Q: The target is a DUF721 domain-containing protein from Selenomonadaceae.

Target sequence: MMEKEWLLNNPHLTAEKMSPIEERIPAARAEVHEGLSRAKGILGEEGYKKYLAPLQNLAKSGTTLLVTVRTARERTMLVKECLPALKEAFGANVVKVVAV

Starting minibinder: SNNQSILINLTDDKSIIITPEGAIVEDGKDKFKETDDPKEIIKIHEEILKEYPKNLSKRIKRVLKLHIKYLKKGKRIVNIANEGNLLMSEFAN

The predicted pose of the binder on its target:
């Protein structure tokens, strides 16, 4: 039973089992949830599932949106495919994408 | 290297991300500050080492101290922590 709670730390398996980003952001962060909802409207369900649901984290300070992903490939794809949508959805002048 | 960053969780609400460009300090889940000033980054790292000694593993302390050492030499870490390996490279800014 402890093995299920600890999950073997395989990055591939962890990524497949990670809940969508909106389930990991506390409900009290209403601004982030509203931005995610708007982004889903812009990108559609498929784009949202592909590019936003797997995000590690989102934070906004002023007009800068900080987006955290796991890999440089994810960062590249997000910048290429989603930057305008993220700027519009979150009212951001700058979107900083960091791979951690 | 893949231009990756190093995430260090300090508490439930505070973290630092060491990037090739500098550092991002998260202070609460929806607030952060970014800096690329080496002197400011060194000061932040020294404060973290002083204020959170019990929250930091030996590995994390080594990363912070190494980053300070490189910044004092006018160098930057453009490396990644990958699966327990910390790879460091030096680039002229």
């Amino acid at each position: 039973m402890m093995e299920k709670e600890w999950l073997l730390n395989n990055p591939h398996l962890t990524a497949e089992k990670m809940s969508p980003i909106e389930e990991r952001i506390p409900a009290a962060r209403a601004e982030v949830h509203e931005g995610l909802s708007r982004a889903k409207g812009i990108l559609g369900e498929e784009g949202y599932k592909k590019y936003l649901a797997p995000l590690q984290n989102l934070a906004k300070s002023g007009t800068t949106l900080l987006v955290t992903v796991r890999t440089a490939r994810e960062r590249t794809m997000l910048v290429k495919e989603c930057l305008p949508a993220l700027k519009e959805a979150f009212g951001a002048n700058v979107v900083k994408v960091v791979a951690v | 290297s893949n231009n990756q960053s190093i995430l260090i969780n300090l508490t439930d609400d505070k973290s630092i991300i060491i990037t090739p460009e500098g550092a991002i300090v998260e202070d609460g889940k929806d607030k952060f500050k970014e800096t690329d000033d080496p002197k400011e980054i060194i000061k932040i790292h020294e404060e973290i080492l002083k204020e959170y000694p019990k929250n930091l593993s030996k590995r994390i302390k080594r990363v912070l101290k190494l980053h300070i050492k490189y910044l004092k030499k006018g160098k930057r870490i453009v490396n990644i922590a990958n699966e327990g390996n910390l790879l460091m490279s030096e680039f002229a800014n």

A: Every structure and binding outcome discussed here is computed, not measured.

Q: Does the variant with valine in place of the binder's Glu26 gain or lose affinity compared with the starting design?

A: Neither; predicted affinity is about the same. Glu26, on the third strand, hydrogen-bonds to target Asn57. Valine gives that up and only grazes target Leu66, and the pose shifts. The hydrogen bond seems dispensable, and the starting design remains the incumbent.

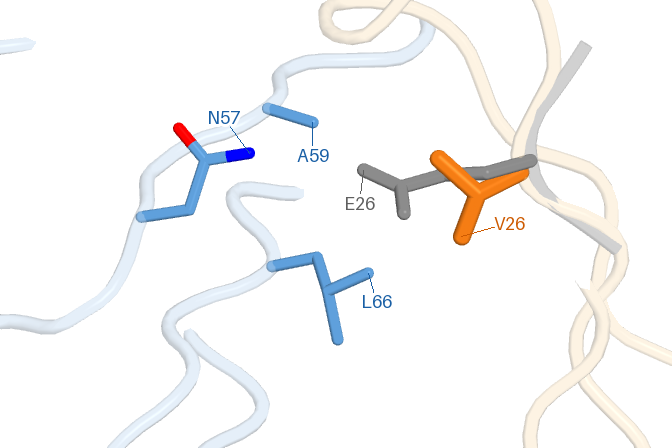
Valine (orange) in place of Glu26 (gray), with target Asn57, Ala59 and Leu66 in blue. Here and below, any dashes link polar atoms that lie close in one sampled model; the discussion ignores those that don't recur across predictions.

Q: With leucine in place of Phe32, would the complex be more or less stable?

A: Less stable, by prediction. Phe32, on the binder's fourth strand, lies against target Ala59, Lys60, Ser61, Thr64 and Leu66, with a backbone hydrogen bond to Ser61. The leucine variant has no reliable pose. Its smaller side chain may cover too little of this broad patch.

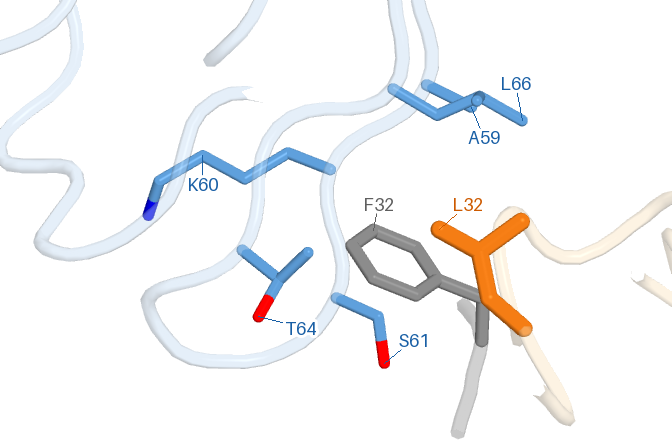
Leucine in place of Phe32, with target Ala59, Lys60, Ser61, Thr64 and Leu66.

Q: Is tryptophan in place of Gln4 favourable or unfavourable for binding?

A: Unfavourable, the prediction says. Gln4, in a loop near the binder's amino terminus, hydrogen-bonds to the backbone of target Arg70. With tryptophan, the binder cannot be placed with confidence. A bulky ring may be a poor substitute for a slender, flexible amide here.

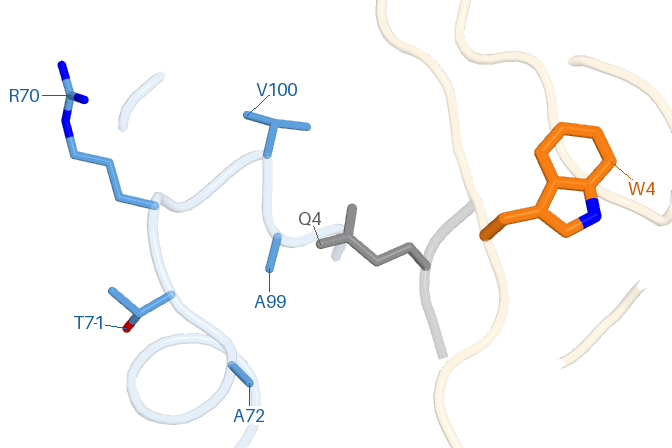
Tryptophan in place of Gln4, with target Arg70, Thr71, Ala72, Ala99 and Val100.

Q: Does glutamine in place of Phe32 make a better or poorer binder than the incumbent?

A: A poorer one, as modelled. The phenylalanine's packing across the target strands gives way to an uncertain pose. A polar, flexible chain probably cannot supply the flat, nonpolar face of the ring.

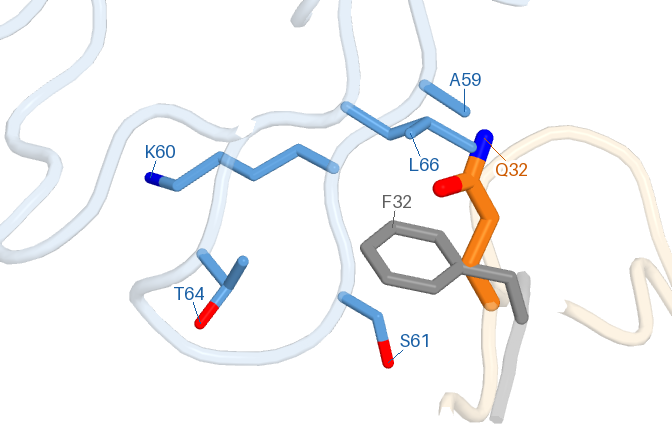
Glutamine in place of Phe32, laid onto the earlier design's pose, with target Ala59, Lys60, Ser61, Thr64 and Leu66.

Q: Can you tell me whether isoleucine in place of Ser89 improves or worsens binding?

A: It improves predicted binding. Ser89, on the binder's sixth strand, has no lasting contact with the target. Isoleucine pairs backbone to backbone with target Glu5 and rests against target Leu7. Branched, nonpolar side chains suit strands, so it plausibly supports both the pairing and the packing.

The pose also shifts: binder Asp30 gains a salt bridge with target Arg29, while binder Arg62 and Leu66 meet target Leu7 and Glu5, respectively. This variant becomes the incumbent.

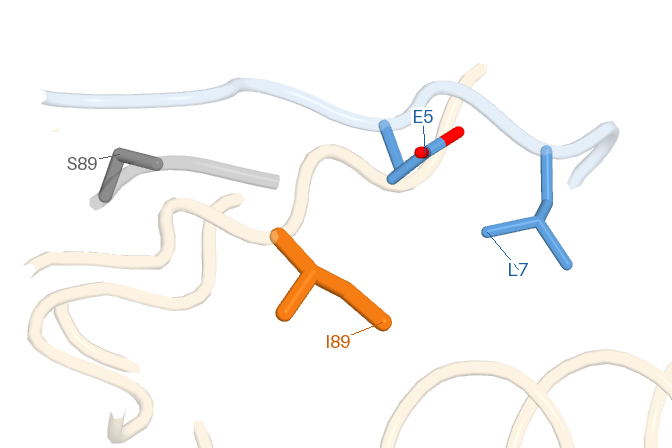
Isoleucine in place of Ser89, with the old binder laid onto the new pose, beside target Glu5 and Leu7.

Q: Does the binder gain or lose affinity with lysine in place of Asn82?

A: Neither; computed affinity is roughly conserved. In the incumbent, this fifth-strand residue hydrogen-bonds to target Asn9. Lysine reaches the backbone of target Val100 instead, and binder Leu87 loses its packing against Asn9. The exchange appears even, and Asn82 stays.

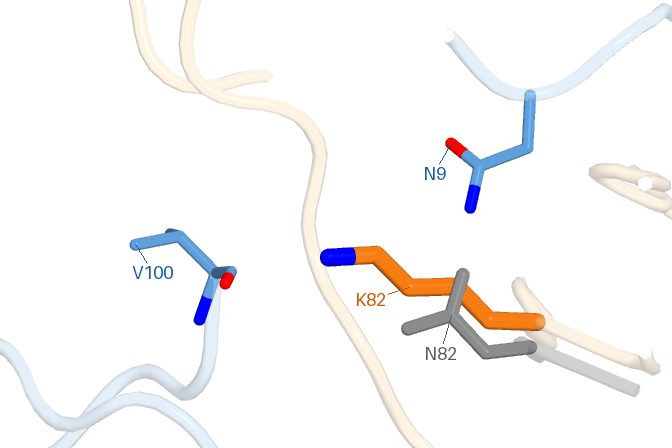
Lysine in place of Asn82, with target Asn9 and Val100.

Q: Would arginine in place of Tyr70 make the complex more or less stable?

A: Less stable, as predicted for this variant. Tyr70, on the binder's second helix, both packs against and hydrogen-bonds to target Glu3 and Glu5. Arginine forms salt bridges with the pair, but binder Lys75 loses its hydrogen bond to the backbone of target Met1, and binder Ile89 comes off target Leu7. The ring's fit seems to matter more than matching charge.

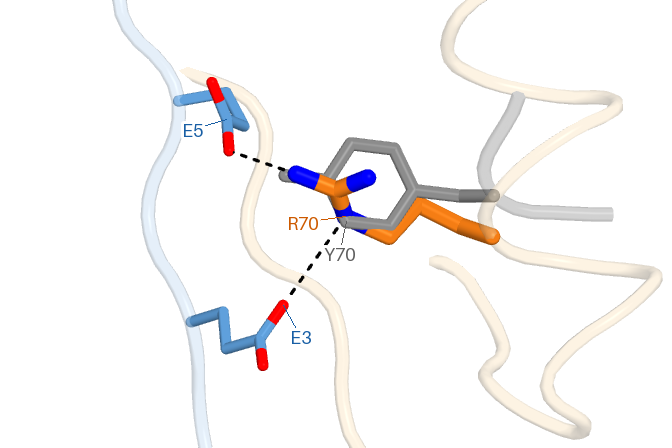
Arginine in place of Tyr70, with target Glu3 and Glu5.

Q: Is aspartate in place of Asn85 favourable or unfavourable?

A: It is predicted to be unfavourable. Either residue in this binder loop makes the same backbone-to-backbone hydrogen bond with target Asn9, and the variant even adds a salt bridge from binder Arg62 to target Glu5. The contacts do not explain the loss.

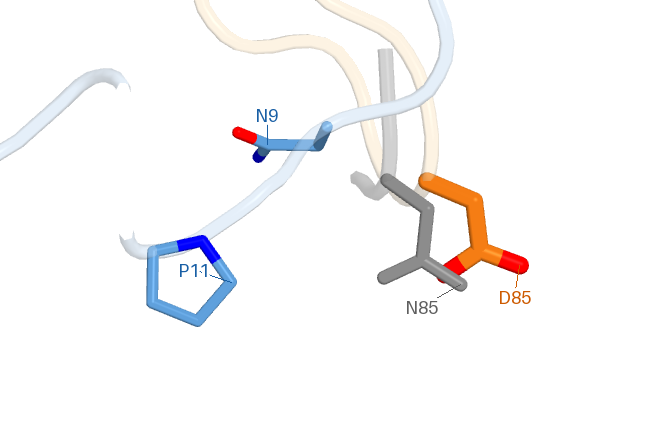
Aspartate in place of Asn85, with target Asn9 and Pro11.

Q: With Ile89 now present, does leucine in place of Phe32 give a better or poorer binder?

A: A far poorer one, by prediction. Phe32 still covers the target patch around Ser61 in the incumbent, and the substitution again leaves no trustworthy pose. The contacts gained with Ile89 apparently cannot make up for the missing ring.

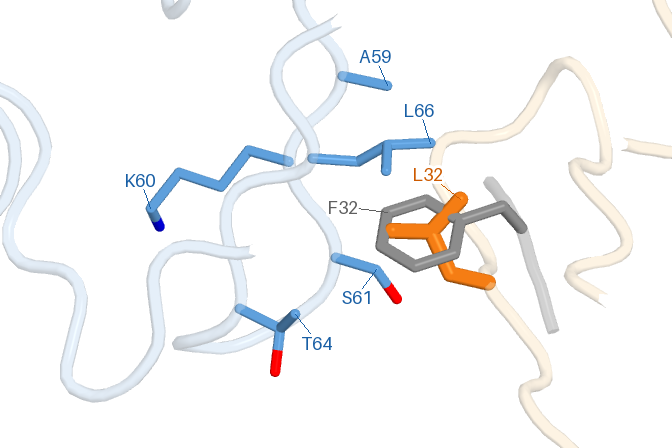
Leucine in place of Phe32, beside target Ala59, Lys60, Ser61, Thr64 and Leu66.

Q: Does tyrosine in place of Gln4 improve or worsen binding?

A: It worsens modelled binding. Gln4 now hydrogen-bonds to the backbones of target Arg70 and Ala72 and touches Ala99. Tyrosine keeps the Ala72 bond and lies against target Thr71, Ala72 and Ala99, but drops the Arg70 bond. Elsewhere, binder Arg62 gains a salt bridge with target Glu5, while binder Glu83 leaves target Trp6. Together with the tryptophan variant, this suggests that large rings suit the position poorly.

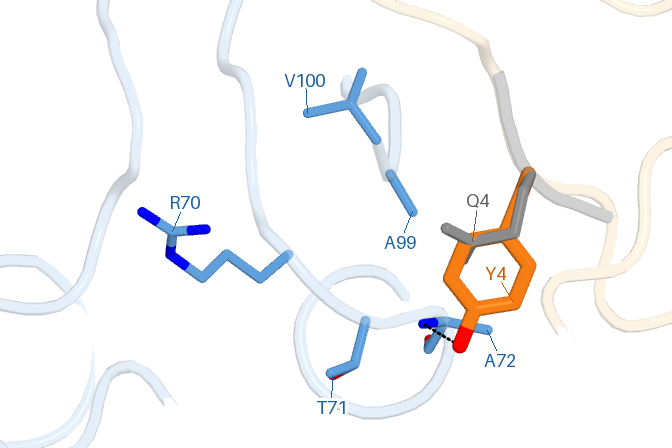
Tyrosine in place of Gln4, with target Arg70, Thr71, Ala72, Ala99 and Val100.

Q: Is affinity gained or lost with glutamate in place of Lys29?

A: Neither; expected affinity hardly changes. Lys29, in a binder loop, only brushes target Arg29 and Ala59. Glutamate settles against Arg29, but binder Asp30 stops doing so. One contact seems simply to replace another, and the incumbent stands.

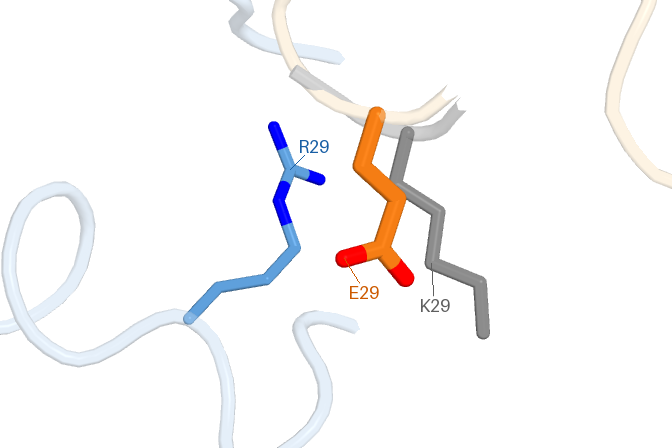
Glutamate in place of Lys29, with target Arg29.

Q: Would the complex be more or less stable with arginine in place of Ser5?

A: Far less stable, according to the prediction. Ser5, in the binder's opening loop, pairs its backbone with that of target Ala99. With arginine, no dependable pose emerges. Such a close approach between backbones may leave little room for a long side chain.

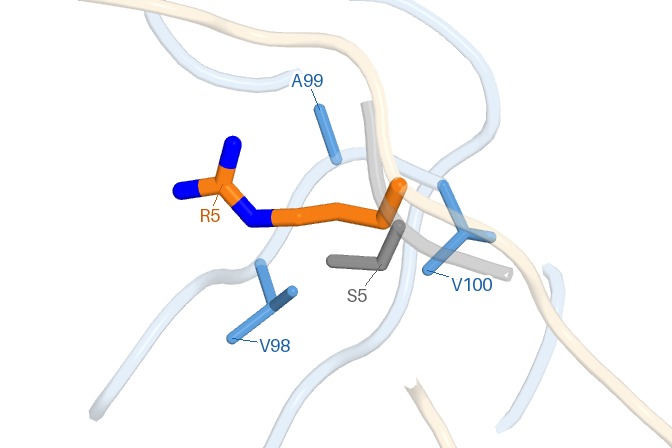
Arginine in place of Ser5, with target Val98, Ala99 and Val100.

Q: Is alanine in place of Lys73 favourable or unfavourable?

A: Neither; it looks neutral in the prediction. Lys73, on the binder's second helix, forms a salt bridge with target Glu3, whereas alanine makes no persistent contact. The bridge seems to add little, perhaps because water competes for both charges. The substitution is not carried forward.

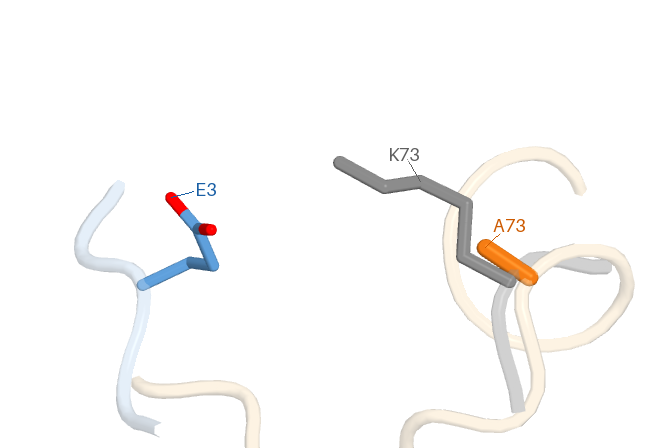
Alanine in place of Lys73, with target Glu3.

Q: Is the variant with asparagine in place of Ser5 a better or poorer binder than the incumbent?

A: It is predicted to be far poorer. Where serine gives backbone pairing with target Ala99, asparagine leaves the binder's placement unresolved. Since this modest, uncharged residue fares badly as arginine does, a tight limit on size is a likelier explanation than charge.

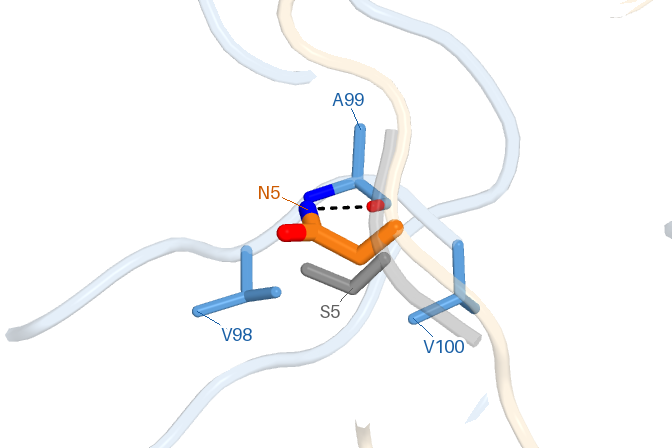
Asparagine in place of Ser5, with target Val98, Ala99 and Val100.

Q: Does phenylalanine in place of Glu83 improve or worsen binding?

A: Neither; computed binding is much the same. Both residues lean on target Trp6 from the binder's fifth strand. Binder Arg62 gains a salt bridge with target Glu5, and binder Gly84 a backbone hydrogen bond to target Asn9, while binder Gln4 loses its packing against target Ala99. The ring brings no clear net benefit, so Glu83 stays.

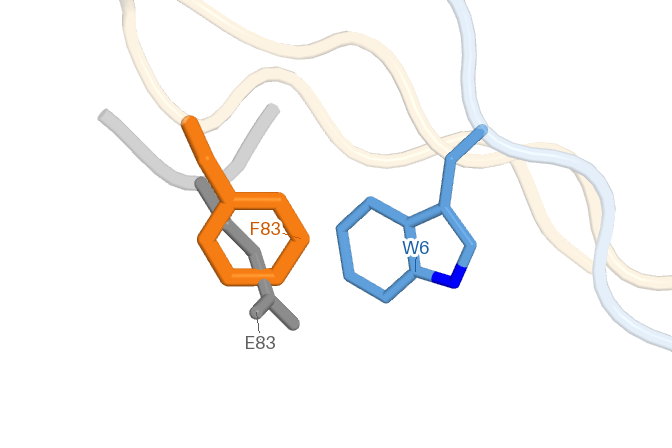
Phenylalanine in place of Glu83, with target Trp6.

Q: Does the variant with aspartate in place of Ile60 gain or lose affinity?

A: It gains a great deal of predicted affinity. Ile60, on the binder's second helix, makes no consistent contact with the target, but aspartate hydrogen-bonds to target Asn10. Nearby, binder Ser57 and Arg59 gain hydrogen bonds to target Asn10 and Asn9, respectively, so a short polar side chain seems to help a network form around this target loop.

Farther away, binder Lys29 gains a backbone hydrogen bond to target Arg29, and binder Lys75 loses packing against target Glu3. This variant, carrying Ile89 and Asp60, becomes the incumbent.

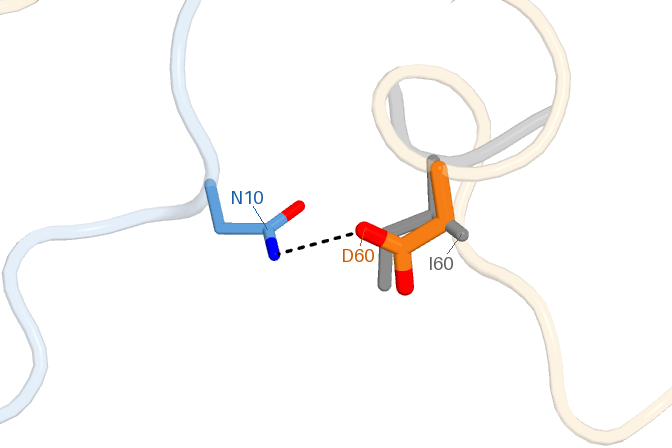
Aspartate in place of Ile60, with target Asn10.

Q: Would glycine in place of Asp30 make the complex more or less stable?

A: More stable, as modelled. Asp30, on the binder's fourth strand, packs against target Arg29 and forms a salt bridge with it. Glycine instead makes a backbone-to-backbone hydrogen bond with target Lys60, perhaps because its flexibility lets the strand draw closer.

The binder gives up hydrogen bonds from Gln4 to target Ala72 and from Lys29 to target Arg29, plus a salt bridge from Glu21 to target Lys96. Even so, this variant becomes the incumbent.

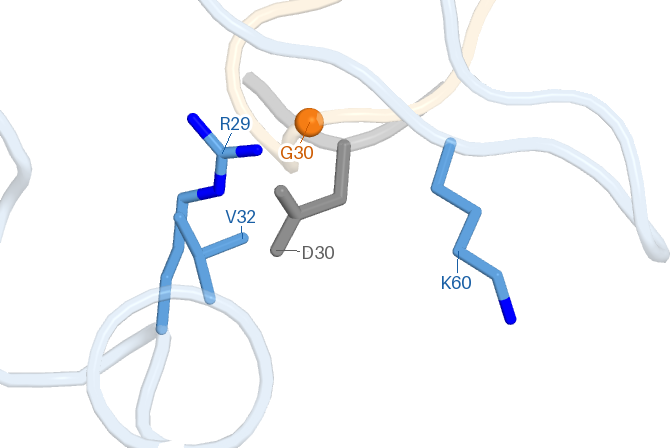
Glycine in place of Asp30, with target Arg29, Val32 and Lys60.

Q: Which design ranks best overall?

A: The one combining isoleucine in place of Ser89, aspartate in place of Ile60 and glycine in place of Asp30. It is predicted to bind far better than the starting design, with a confidently modelled interface.

Its sequence: SNNQSILINLTDDKSIIITPEGAIVEDGKGKFKETDDPKEIIKIHEEILKEYPKNLSKRDKRVLKLHIKYLKKGKRIVNIANEGNLLMIEFAN

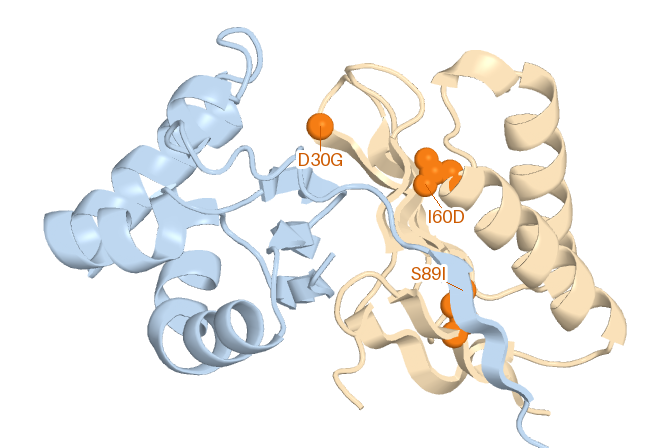
The whole final complex, with the target pale blue, the binder pale orange and the side chains that differ from the start as orange spheres.

Q: What does this target want from a binder?

A: The predictions favour backbone pairing supported by well-fitted side chains. The binder's sixth strand pairs with target Glu3, Glu5 and Leu7, and does better with branched, nonpolar isoleucine than with serine at position 89. On the fourth strand, they favour glycine at 30 for pairing with target Lys60, and phenylalanine's broad ring at 32.

They also favour small serine at binder position 5, slender glutamine at 4, tyrosine at 70 against target Glu3 and Glu5, neutral asparagine at 85, and a short hydrogen-bond acceptor, aspartate, at 60 facing target Asn10. Binder positions 26, 29, 73, 82 and 83 each tolerate the one substitution examined.

The predictions argue against leucine or glutamine at 32, larger residues at 5, bulky rings at 4, aspartate at 85 and arginine at 70. Salt bridges alone are a poor guide here: variants that add them can rank lower, and those that give them up can rank as well or higher.